Target: ribonuclease P protein component from unclassified Candidatus Peregrinibacteria.

Target sequence: MLKKIHRLTTKEVKRVLGRNRQFATAFFLVKFLVNRQKFSRFSILVSAKLDNRATQRNLIRRRAYEAIRRNWDKLNSTTDAILIAKRQIIGISYAEIEKDILNLFDKLEKETGRKSEISNS

Starting minibinder: QTRREREIEEIEKVYSEEIAETFEAVLDILDDGERERILAKAEPILAEYRDNGEAFLNRFFRLLLQ

Modelled complex:
């Protein structure tokens, strides 16, 4: 499970919701802002409209957080990001969620940095 | 059918399933008092932004900062 310091509090979620940039992946609508922390923070939101069973919504959240945790070393941005699950996530394997999280990390990097020019020595 | 259920169904009908899902996902993180306040304002804001679901969501989300 992703550490608590890497998860957004409700207050932080409200701040991001009030003013943000966004993009979509196969399974998430992503709302984000660059932060002033030393690390990225995430929140996974899953509507009861997607699935009215709390156990299923919690499974989606746990899988997304686990994919983020396992691939933390591939995250090259420092953002506060809200991941809102899309209905296409229903019935999808952990491996497909993890693949999408890696794509999401790449998109966050593209939206927030210019890697080749920064790393020129 | 609750007020929450009616408002979510109306948002979906007017805009889309994605807009309705986004709205409800945010409602789910609020406490009961804040949720009640936001739901009380949903109908007037929906009337004002009837042709633009993203504008509706943005107006709603800015209320969370107040």
């Amino acid at each position: 499970m992703l550490k608590k310091i890497h998860r957004l509090t409700t207050k932080e979620v409200k701040r991001v919701l009030g003013r943000n940039r966004q993009f979509a992946t196969a399974f998430f609508l992503v709302k984000f802002l660059v932060n002033r922390q030393k690390f990225s923070r995430f929140s996974i939101l899953v509507s009861a409209k997607l699935d009215n069973r709390a156990t299923q919504r919690n499974l989606i959240r746990r899988r997304a957080y686990e994919a983020i945790r396992r691939n933390w070393d591939k995250l090259n941005s420092t953002t506060d990001a809200i991941l809102i699950a899309k209905r296409q996530i229903i019935g999808i394997s952990y491996a497909e969620i993890e693949k999408d999280i890696l794509n999401l990390f790449d998109k966050l990097e593209k939206e927030t940095g210019r890697k080749s020019e920064i790393s020129n020595s | 059918q609750t007020r929450r259920e009616r408002e979510i169904e109306e948002i979906e009908k007017v805009y889309s399933e994605e807009i309705a899902e986004t709205f409800e996902a945010v409602l789910d993180i609020l406490d009961d008092g804040e949720r009640e306040r936001i739901l009380a304002k949903a109908e007037p804001i929906l009337a004002e932004y009837r042709d633009n679901g993203e504008a509706f969501l943005n107006r709603f989300f800015r209320l969370l900062l107040q």

Every structure and outcome here is a prediction, and none rests on a binding measurement.

## Variant 1: E17R, E24D

By the model's reckoning, E17R with E24D gives a stronger binder than the starting design. Both changes sit in binder helix 2. The shorter D24 keeps the hydrogen bonds to target S47 and the K49 backbone and adds another to the A48 backbone, while binder I8 gains contact with target K49. R17 still lies against target R87, but a salt bridge gives way to like charges side by side. The fit of D24 is the likelier source of the gain, though neither change is tested separately. Both carry forward in the new incumbent.

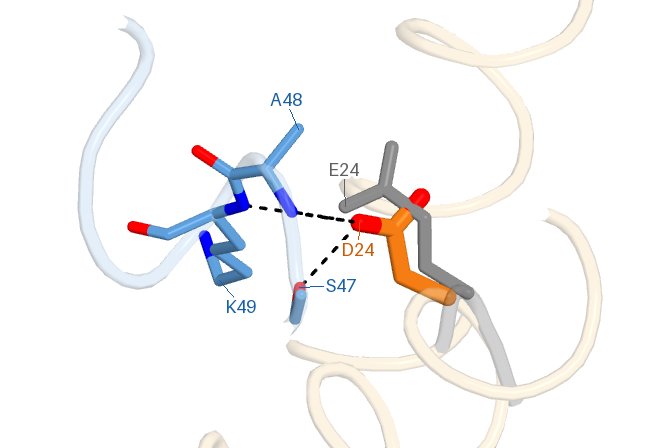
E24D beside target S47, A48 and K49, with the old side chain gray, the new one orange and target residues blue. Here and below, any dashes link polar atoms that lie close in one sampled model; a bond that most other predictions lack is treated as absent in the text.

## Variant 2: E21Y, R62K

As modelled, the E21Y, R62K variant may well bind about as tightly as the incumbent, which stays. In helix 2, E21 rests against target K49 and L50, and the tyrosine extends this contact to S47 and R87. In helix 4, K62 loses the arginine's faint contact with target G18. Binder I29 picks up target T10, but E12 loses its salt bridge to target K49 and D24 its bond to that residue's backbone. The gains and losses may cancel.

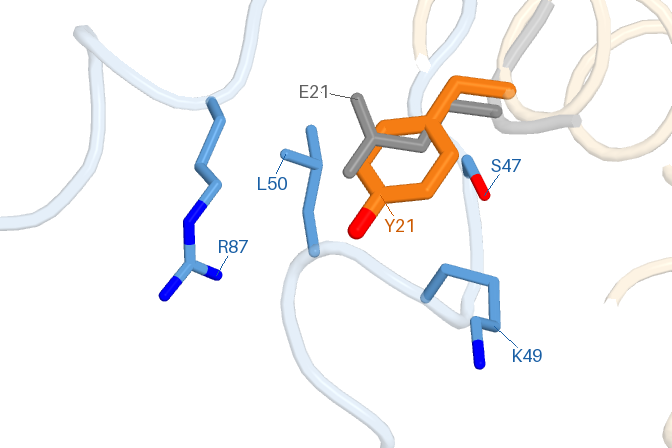
E21Y with target S47, K49, L50 and R87.

## Variant 3: E34Q, L65A

Given E34Q and L65A, predicted binding stays about level, and the incumbent is kept. The neutral Q34 in helix 3 gives up the salt bridge to target K14. In helix 4, L65 sits against target K14 and G18, whereas alanine only grazes them and R15. Binder I29 again gains target T10. Neither the salt bridge nor the leucine appears indispensable here.

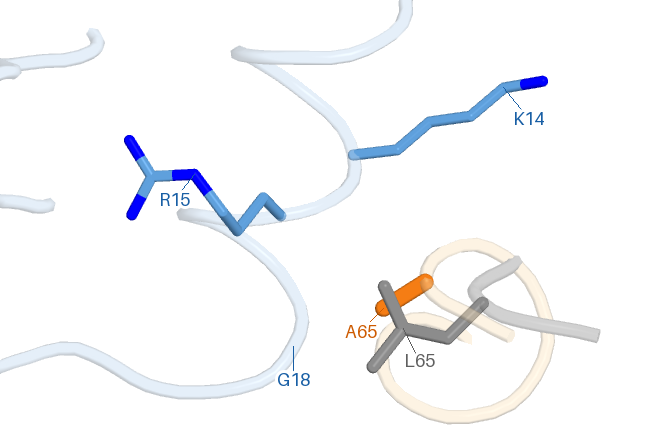
L65A with target K14, R15 and G18.

## Variant 4: R17A, V26R, E34D

For R17A, V26R and E34D, the predicted call is far worse, and all are dropped. The model cannot place this binder reliably, so its new contacts are unknown. In the incumbent, these positions meet target R87, L17 and K14 respectively. Putting a long, charged arginine where V26 meets a leucine is a plausible cause, but the other changes may contribute.

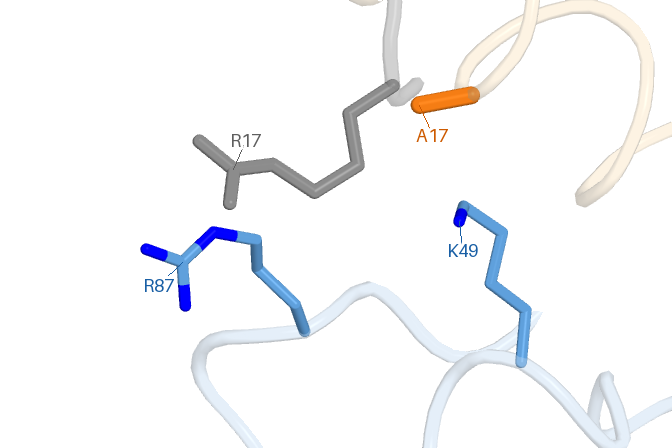
R17A near target K49 and R87, with the variant laid onto the earlier design's pose.

## Variant 5: A25Y, F61Q

The model rates the A25Y, F61Q variant a far weaker binder than the incumbent, and it is discarded. No dependable complex emerges. A25 in helix 2 lies against target L45 and S47, where a tyrosine may not fit. F61 in helix 4 contacts target L17 and K31, and glutamine would bring a polar amide to that leucine. Either change could be responsible.

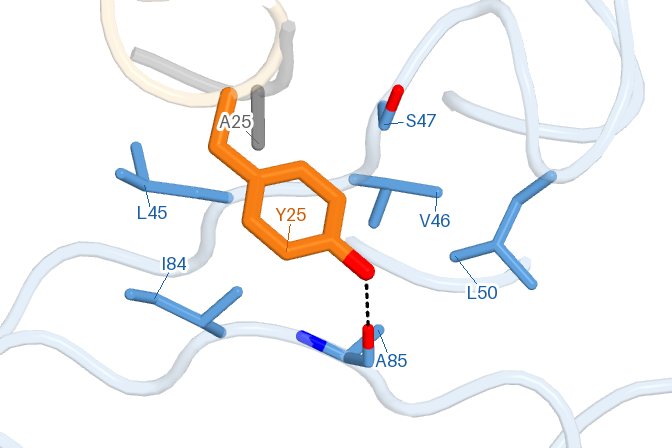
A25Y with target L45, V46, S47, L50, I84 and A85.

## Variant 6: R17Q, E34Y

With R17Q and E34Y, the binder is expected to hold the target far less tightly, so the incumbent stands. Q17 replaces the like-charge pairing at target R87 with a hydrogen bond, which looks favorable. Y34, however, only brushes target K14, and binder D24 loses its bond to the target K49 backbone. Variants 2 and 3 each absorb one of those losses, so the contacts do not readily explain a fall this large.

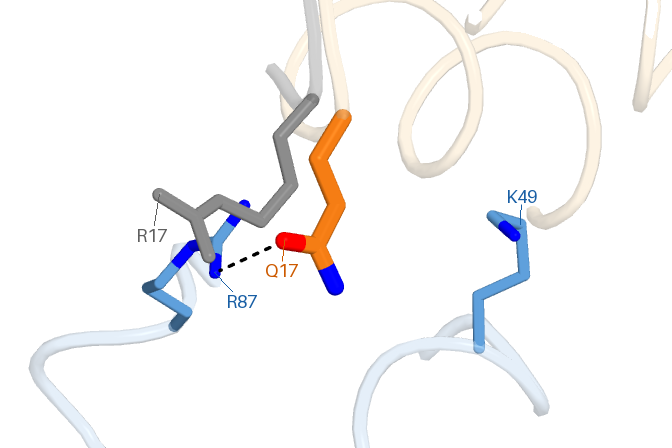
R17Q near target K49 and R87.

## Variant 7: E21F, E34M, E54D

Modelled binding drops sharply with E21F, E34M and E54D, and none is kept. F21 retains target K49 and trades L50 for S47 and R87. M34 cannot form the salt bridge to target K14, and D54 in helix 4 loses a marginal contact with target Q22. Binder L64 gains target L17. Removing acids that face a basic surface may be costly in combination, but no single contact accounts for the result.

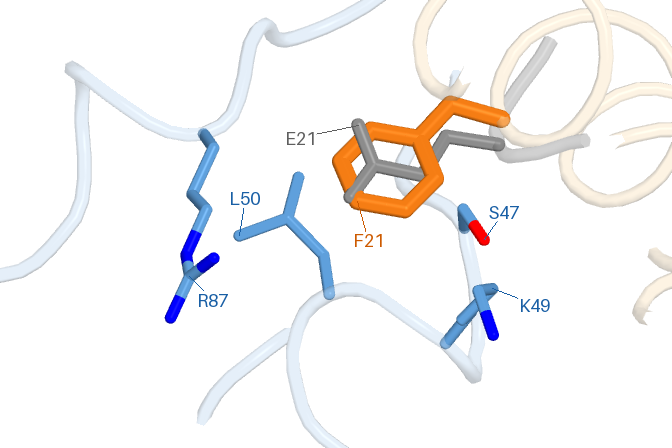
E21F with target S47, K49, L50 and R87.

## Variant 8: E12K, I29Y, E34D

E12K, I29Y and E34D get a predicted call of far worse, leaving the incumbent in place. In helix 1, K12 turns a salt bridge with target K49 into a like-charge encounter. Binder E9 bridges to K49 instead, but I8 and E21 lose hold of it, and D24, now lying against it, loses its hydrogen bond to target S47.

The other changes look benign. Y29 in helix 2 keeps target V13, reaches L45 and hydrogen-bonds to T10, while D34 keeps the bridge to target K14. Binder T22 also gains target I84. The disturbance around K49 probably outweighs these gains.

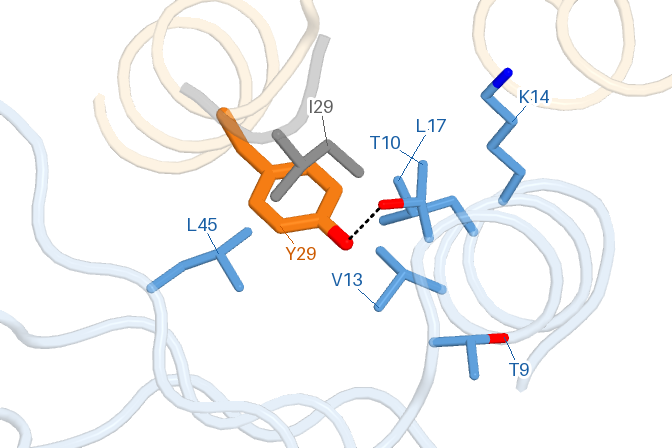
I29Y with target T9, T10, V13, K14, L17 and L45.

## Variant 9: E34Q, F61Y

By the model's estimate, the E34Q, F61Y variant is a weaker binder than the incumbent and is set aside. Q34 hydrogen-bonds to target K14 in place of the salt bridge. Y61 keeps the phenylalanine's contacts with target L17 and K31, but binder L65 comes away from target G18. Since E34Q is tolerated in variant 3, suspicion falls on the tyrosine's added hydroxyl, though the accompanying change differs.

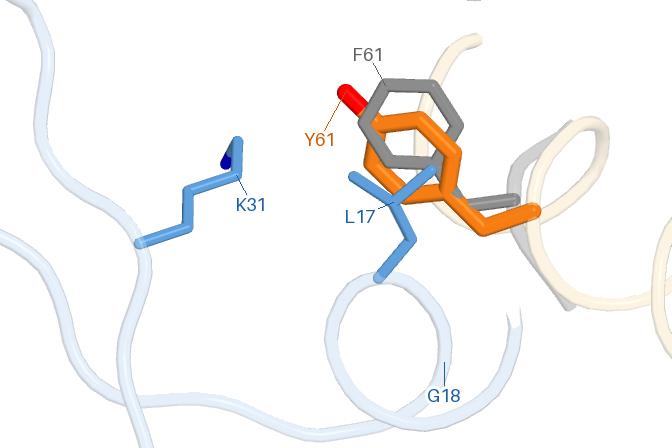
F61Y with target L17, G18 and K31.

## Variant 10: E12R, D28F, F61Q

The E12R, D28F, F61Q variant is predicted to bind far less tightly than the incumbent and goes no further. Its placement on the target is uncertain. R12 would set a positive charge beside target K49, and F28 would put a bulky ring where a helix 2 aspartate skims target V46, A48 and R57. F61Q again removes the ring from target L17 and K31. The blame cannot be divided among them.

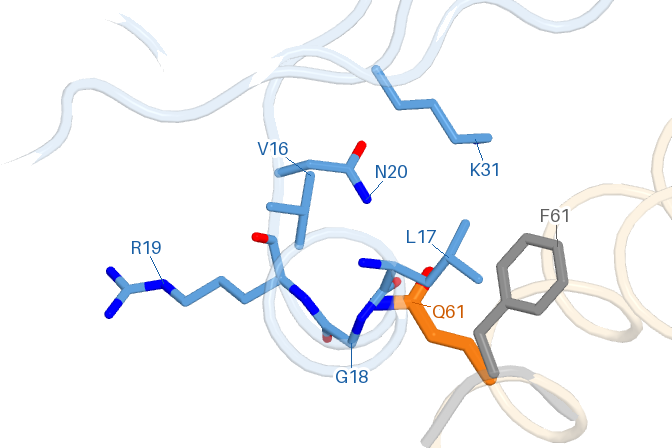
F61Q near target V16, L17, G18, R19, N20 and K31, with the variant laid onto the earlier design's pose.

## Variant 11: E21I, T22S

Given E21I and T22S, computed binding falls steeply, and the incumbent remains. The model finds no trustworthy arrangement for the pair. Isoleucine puts a branched, uncharged side chain where E21 meets target K49 and L50. Serine removes a methyl group from T22, its helix 2 neighbor, which only lightly contacts target L29 and I84. These old contacts do not explain so large an effect.

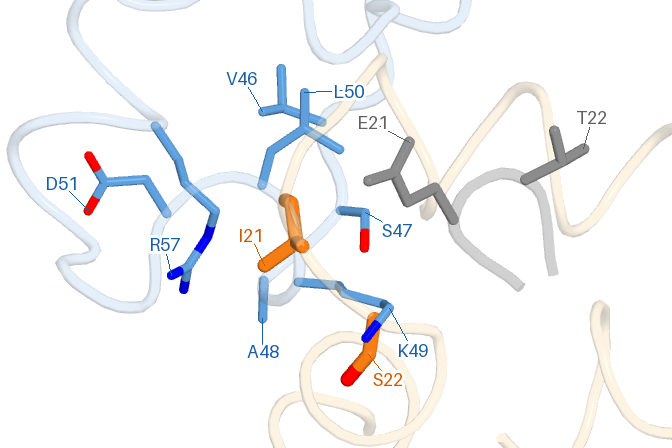
E21I and T22S near target V46 through D51 and R57, with the variant laid onto the earlier design's pose.

## Variant 12: T22F, L64M

For T22F with L64M, the predicted call is far worse, and both are dropped. No reliable binding mode is found. Phenylalanine might seem to suit target L29 and I84, but its rigid ring may be too large for the space, which also borders target K31. M64 alters the helix 4 leucine that rests on target K14, and could share responsibility.

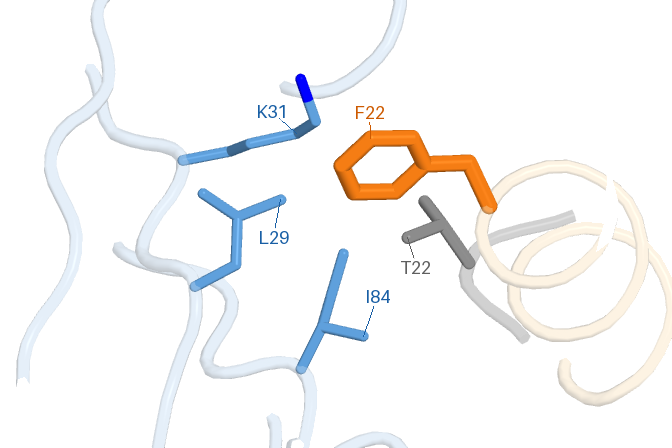
T22F with target L29, K31 and I84.

## Variant 13: T22E, F61G, L65A

By the model's reckoning, T22E, F61G and L65A make a stronger binder than the incumbent. E22 lies along target L29, K31 and I84 and forms a salt bridge with K31. Glutamate suits this mixed patch, offering methylene groups to the hydrophobic residues and a carboxylate to the lysine.

In helix 4, G61 gives up the ring's contacts with target L17 and K31, and both it and A65 only skim the target around K14 and G18. Removing the ring may leave K31 freer to pair with E22, but no change is isolated. All three carry forward in the new incumbent.

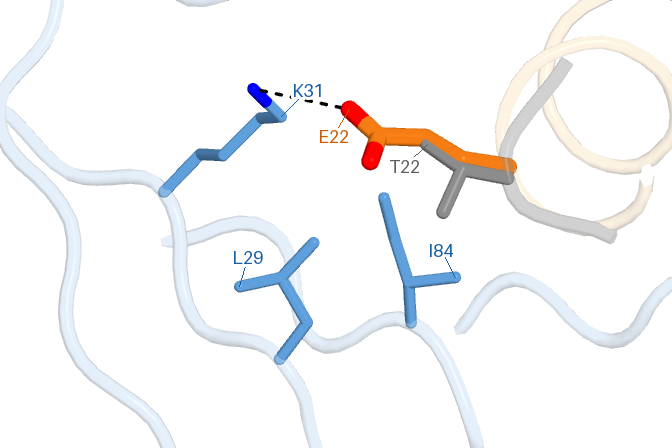
T22E with target L29, K31 and I84.

## Variant 14: E7L, I19V

The E7L, I19V variant is predicted to bind more tightly than the incumbent, and replaces it. Neither position 7 in helix 1 nor position 19 in helix 2 makes lasting contact with the target, before or after. Binder L64 even loses target K14. The contacts do not explain the gain, which could come from how the binder's own helices fit together.

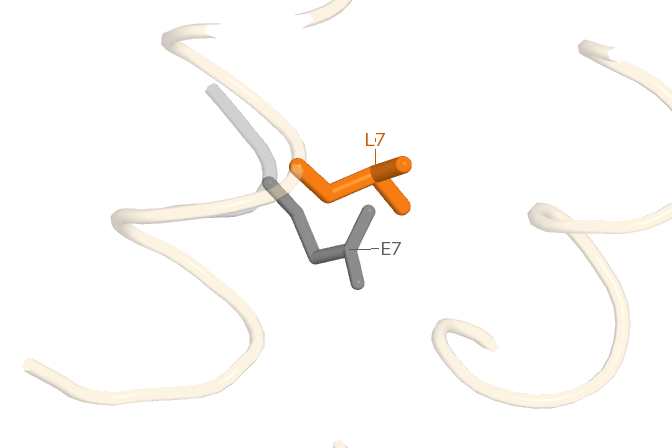
E7L, with no target residue close enough to be drawn.

## Variant 15: E9D, S16G, A42L

With E9D, S16G and A42L, expected binding stays about level, so the incumbent is retained. These positions lie in helix 1, the following loop and helix 3, and neither old nor new side chains engage the target consistently. Binder L64 regains target K14 with no evident benefit, which suggests that contact matters little.

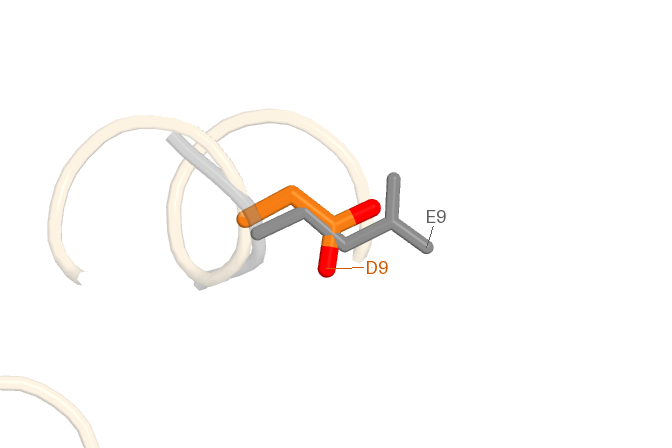
E9D, with no target residue near enough to appear.

## Variant 16: D24F, I29S, E34A

D24F, I29S and E34A receive a predicted call of far worse and are discarded. F24 still touches target K49, but its ring cannot accept hydrogen bonds from S47 or the A48 backbone, and binder D28 takes these over. The small, polar S29 keeps target L45 but loses T10 and V13. A34 loses the bridge to target K14, which now has the positive binder R37 nearby. Binder R17 also leaves target R87, and A20 and E21 leave target K49. With losses so widespread, no one change can be singled out.

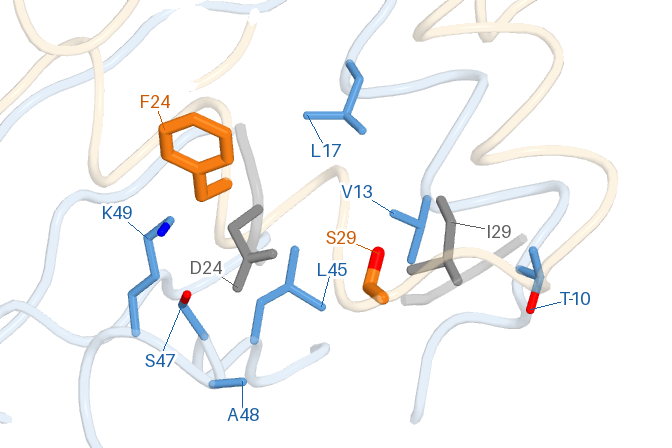
I29S and D24F with target T10, V13, L17, L45, S47, A48 and K49.

## Variant 17: I29S, E34K, R62K

The model judges the I29S, E34K, R62K variant a far weaker binder than the incumbent, which stays. It yields no convincing complex. Serine would strip away much of the hydrophobic surface that I29 offers target T10, V13 and L45, and K34 would face target K14 with the same charge. R62K conserves charge at a position that only grazes target L17 and G18, making it the least likely cause.

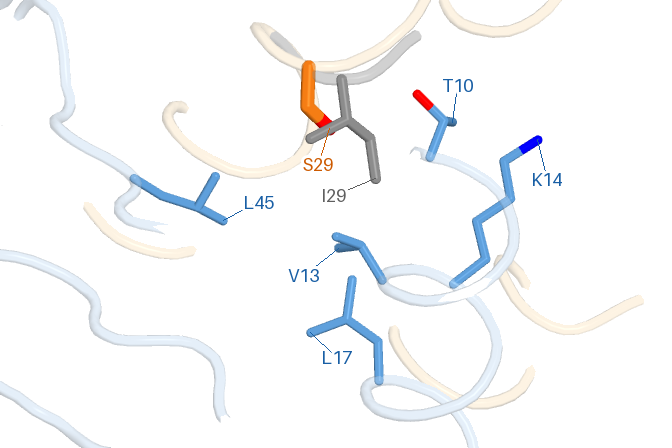
I29S near target T10, V13, K14, L17 and L45, with the variant laid onto the earlier design's pose.

## Variant 18: E12A, A25N

Carrying E12A and A25N, the binder is expected to bind far less tightly than the incumbent, and neither change is kept. The model cannot settle on a position for it. A12 removes the acid that pairs with target K49, and N25 brings a larger, polar side chain to target L45 and S47. Crowding at position 25 would also fit variant 5, though both variants carry a second change.

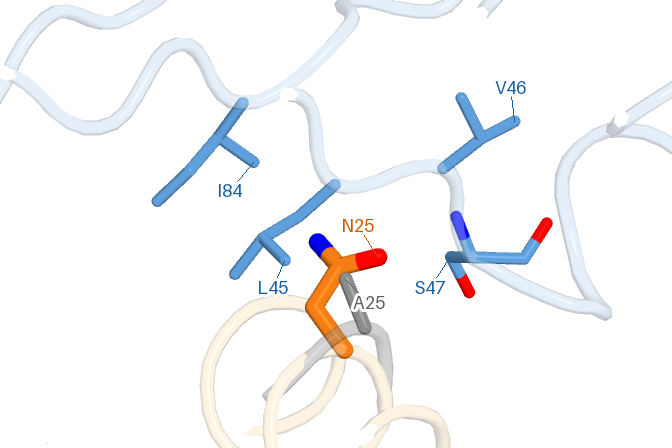
A25N with target L45, V46, S47 and I84.

## What the target wants

The best design overall is variant 14, predicted to bind far better than the start, with a confidently modelled interface. It carries E7L, E17R, I19V, T22E, E24D, F61G and L65A.

Final sequence: QTRRERLIEEIEKVYSREVAEEFDAVLDILDDGERERILAKAEPILAEYRDNGEAFLNRFGRLLAQ

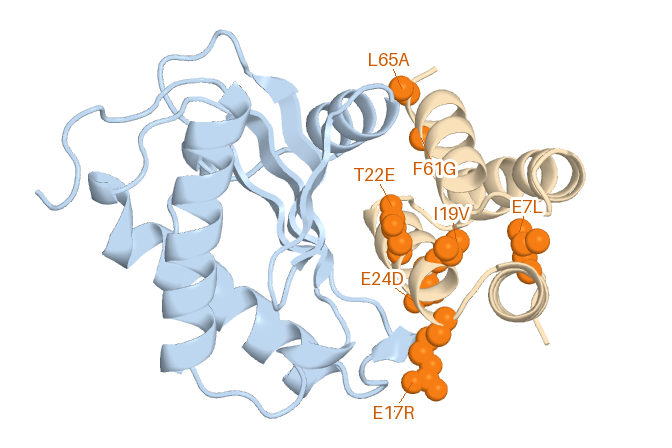
The whole final complex, with the target pale blue, the binder pale orange and side chains that differ from the start as orange spheres.

The predictions favor an interface carried by binder helix 2, with acids facing the target's basic residues. Since every variant combines changes, each preference is an inference. E22 pairs with target K31 while covering L29 and I84, and the short D24 hydrogen-bonds to target S47 and the A48 backbone. E12 pairs with target K49, which binder I8, A20 and E21 also surround. E21 bridges to target R87 in the final design, perhaps offsetting the nearby binder R17. E34 pairs with target K14, although glutamine is tolerated there in one setting.

The nonpolar contacts appear to need a small A25 against target L45 and S47, a hydrophobic V26 against L17, and a sizeable hydrophobic residue such as I29 against T10, V13 and L45. With E22 present, binder positions 61 and 65 can be small.

The predictions weigh against variants with positive charges at binder positions 12, 26 or 34, phenylalanine at 22 or 24, larger side chains at 25, serine at 29 or glutamine at 61. Added aromatic contact brings no predicted gain in any combination tried.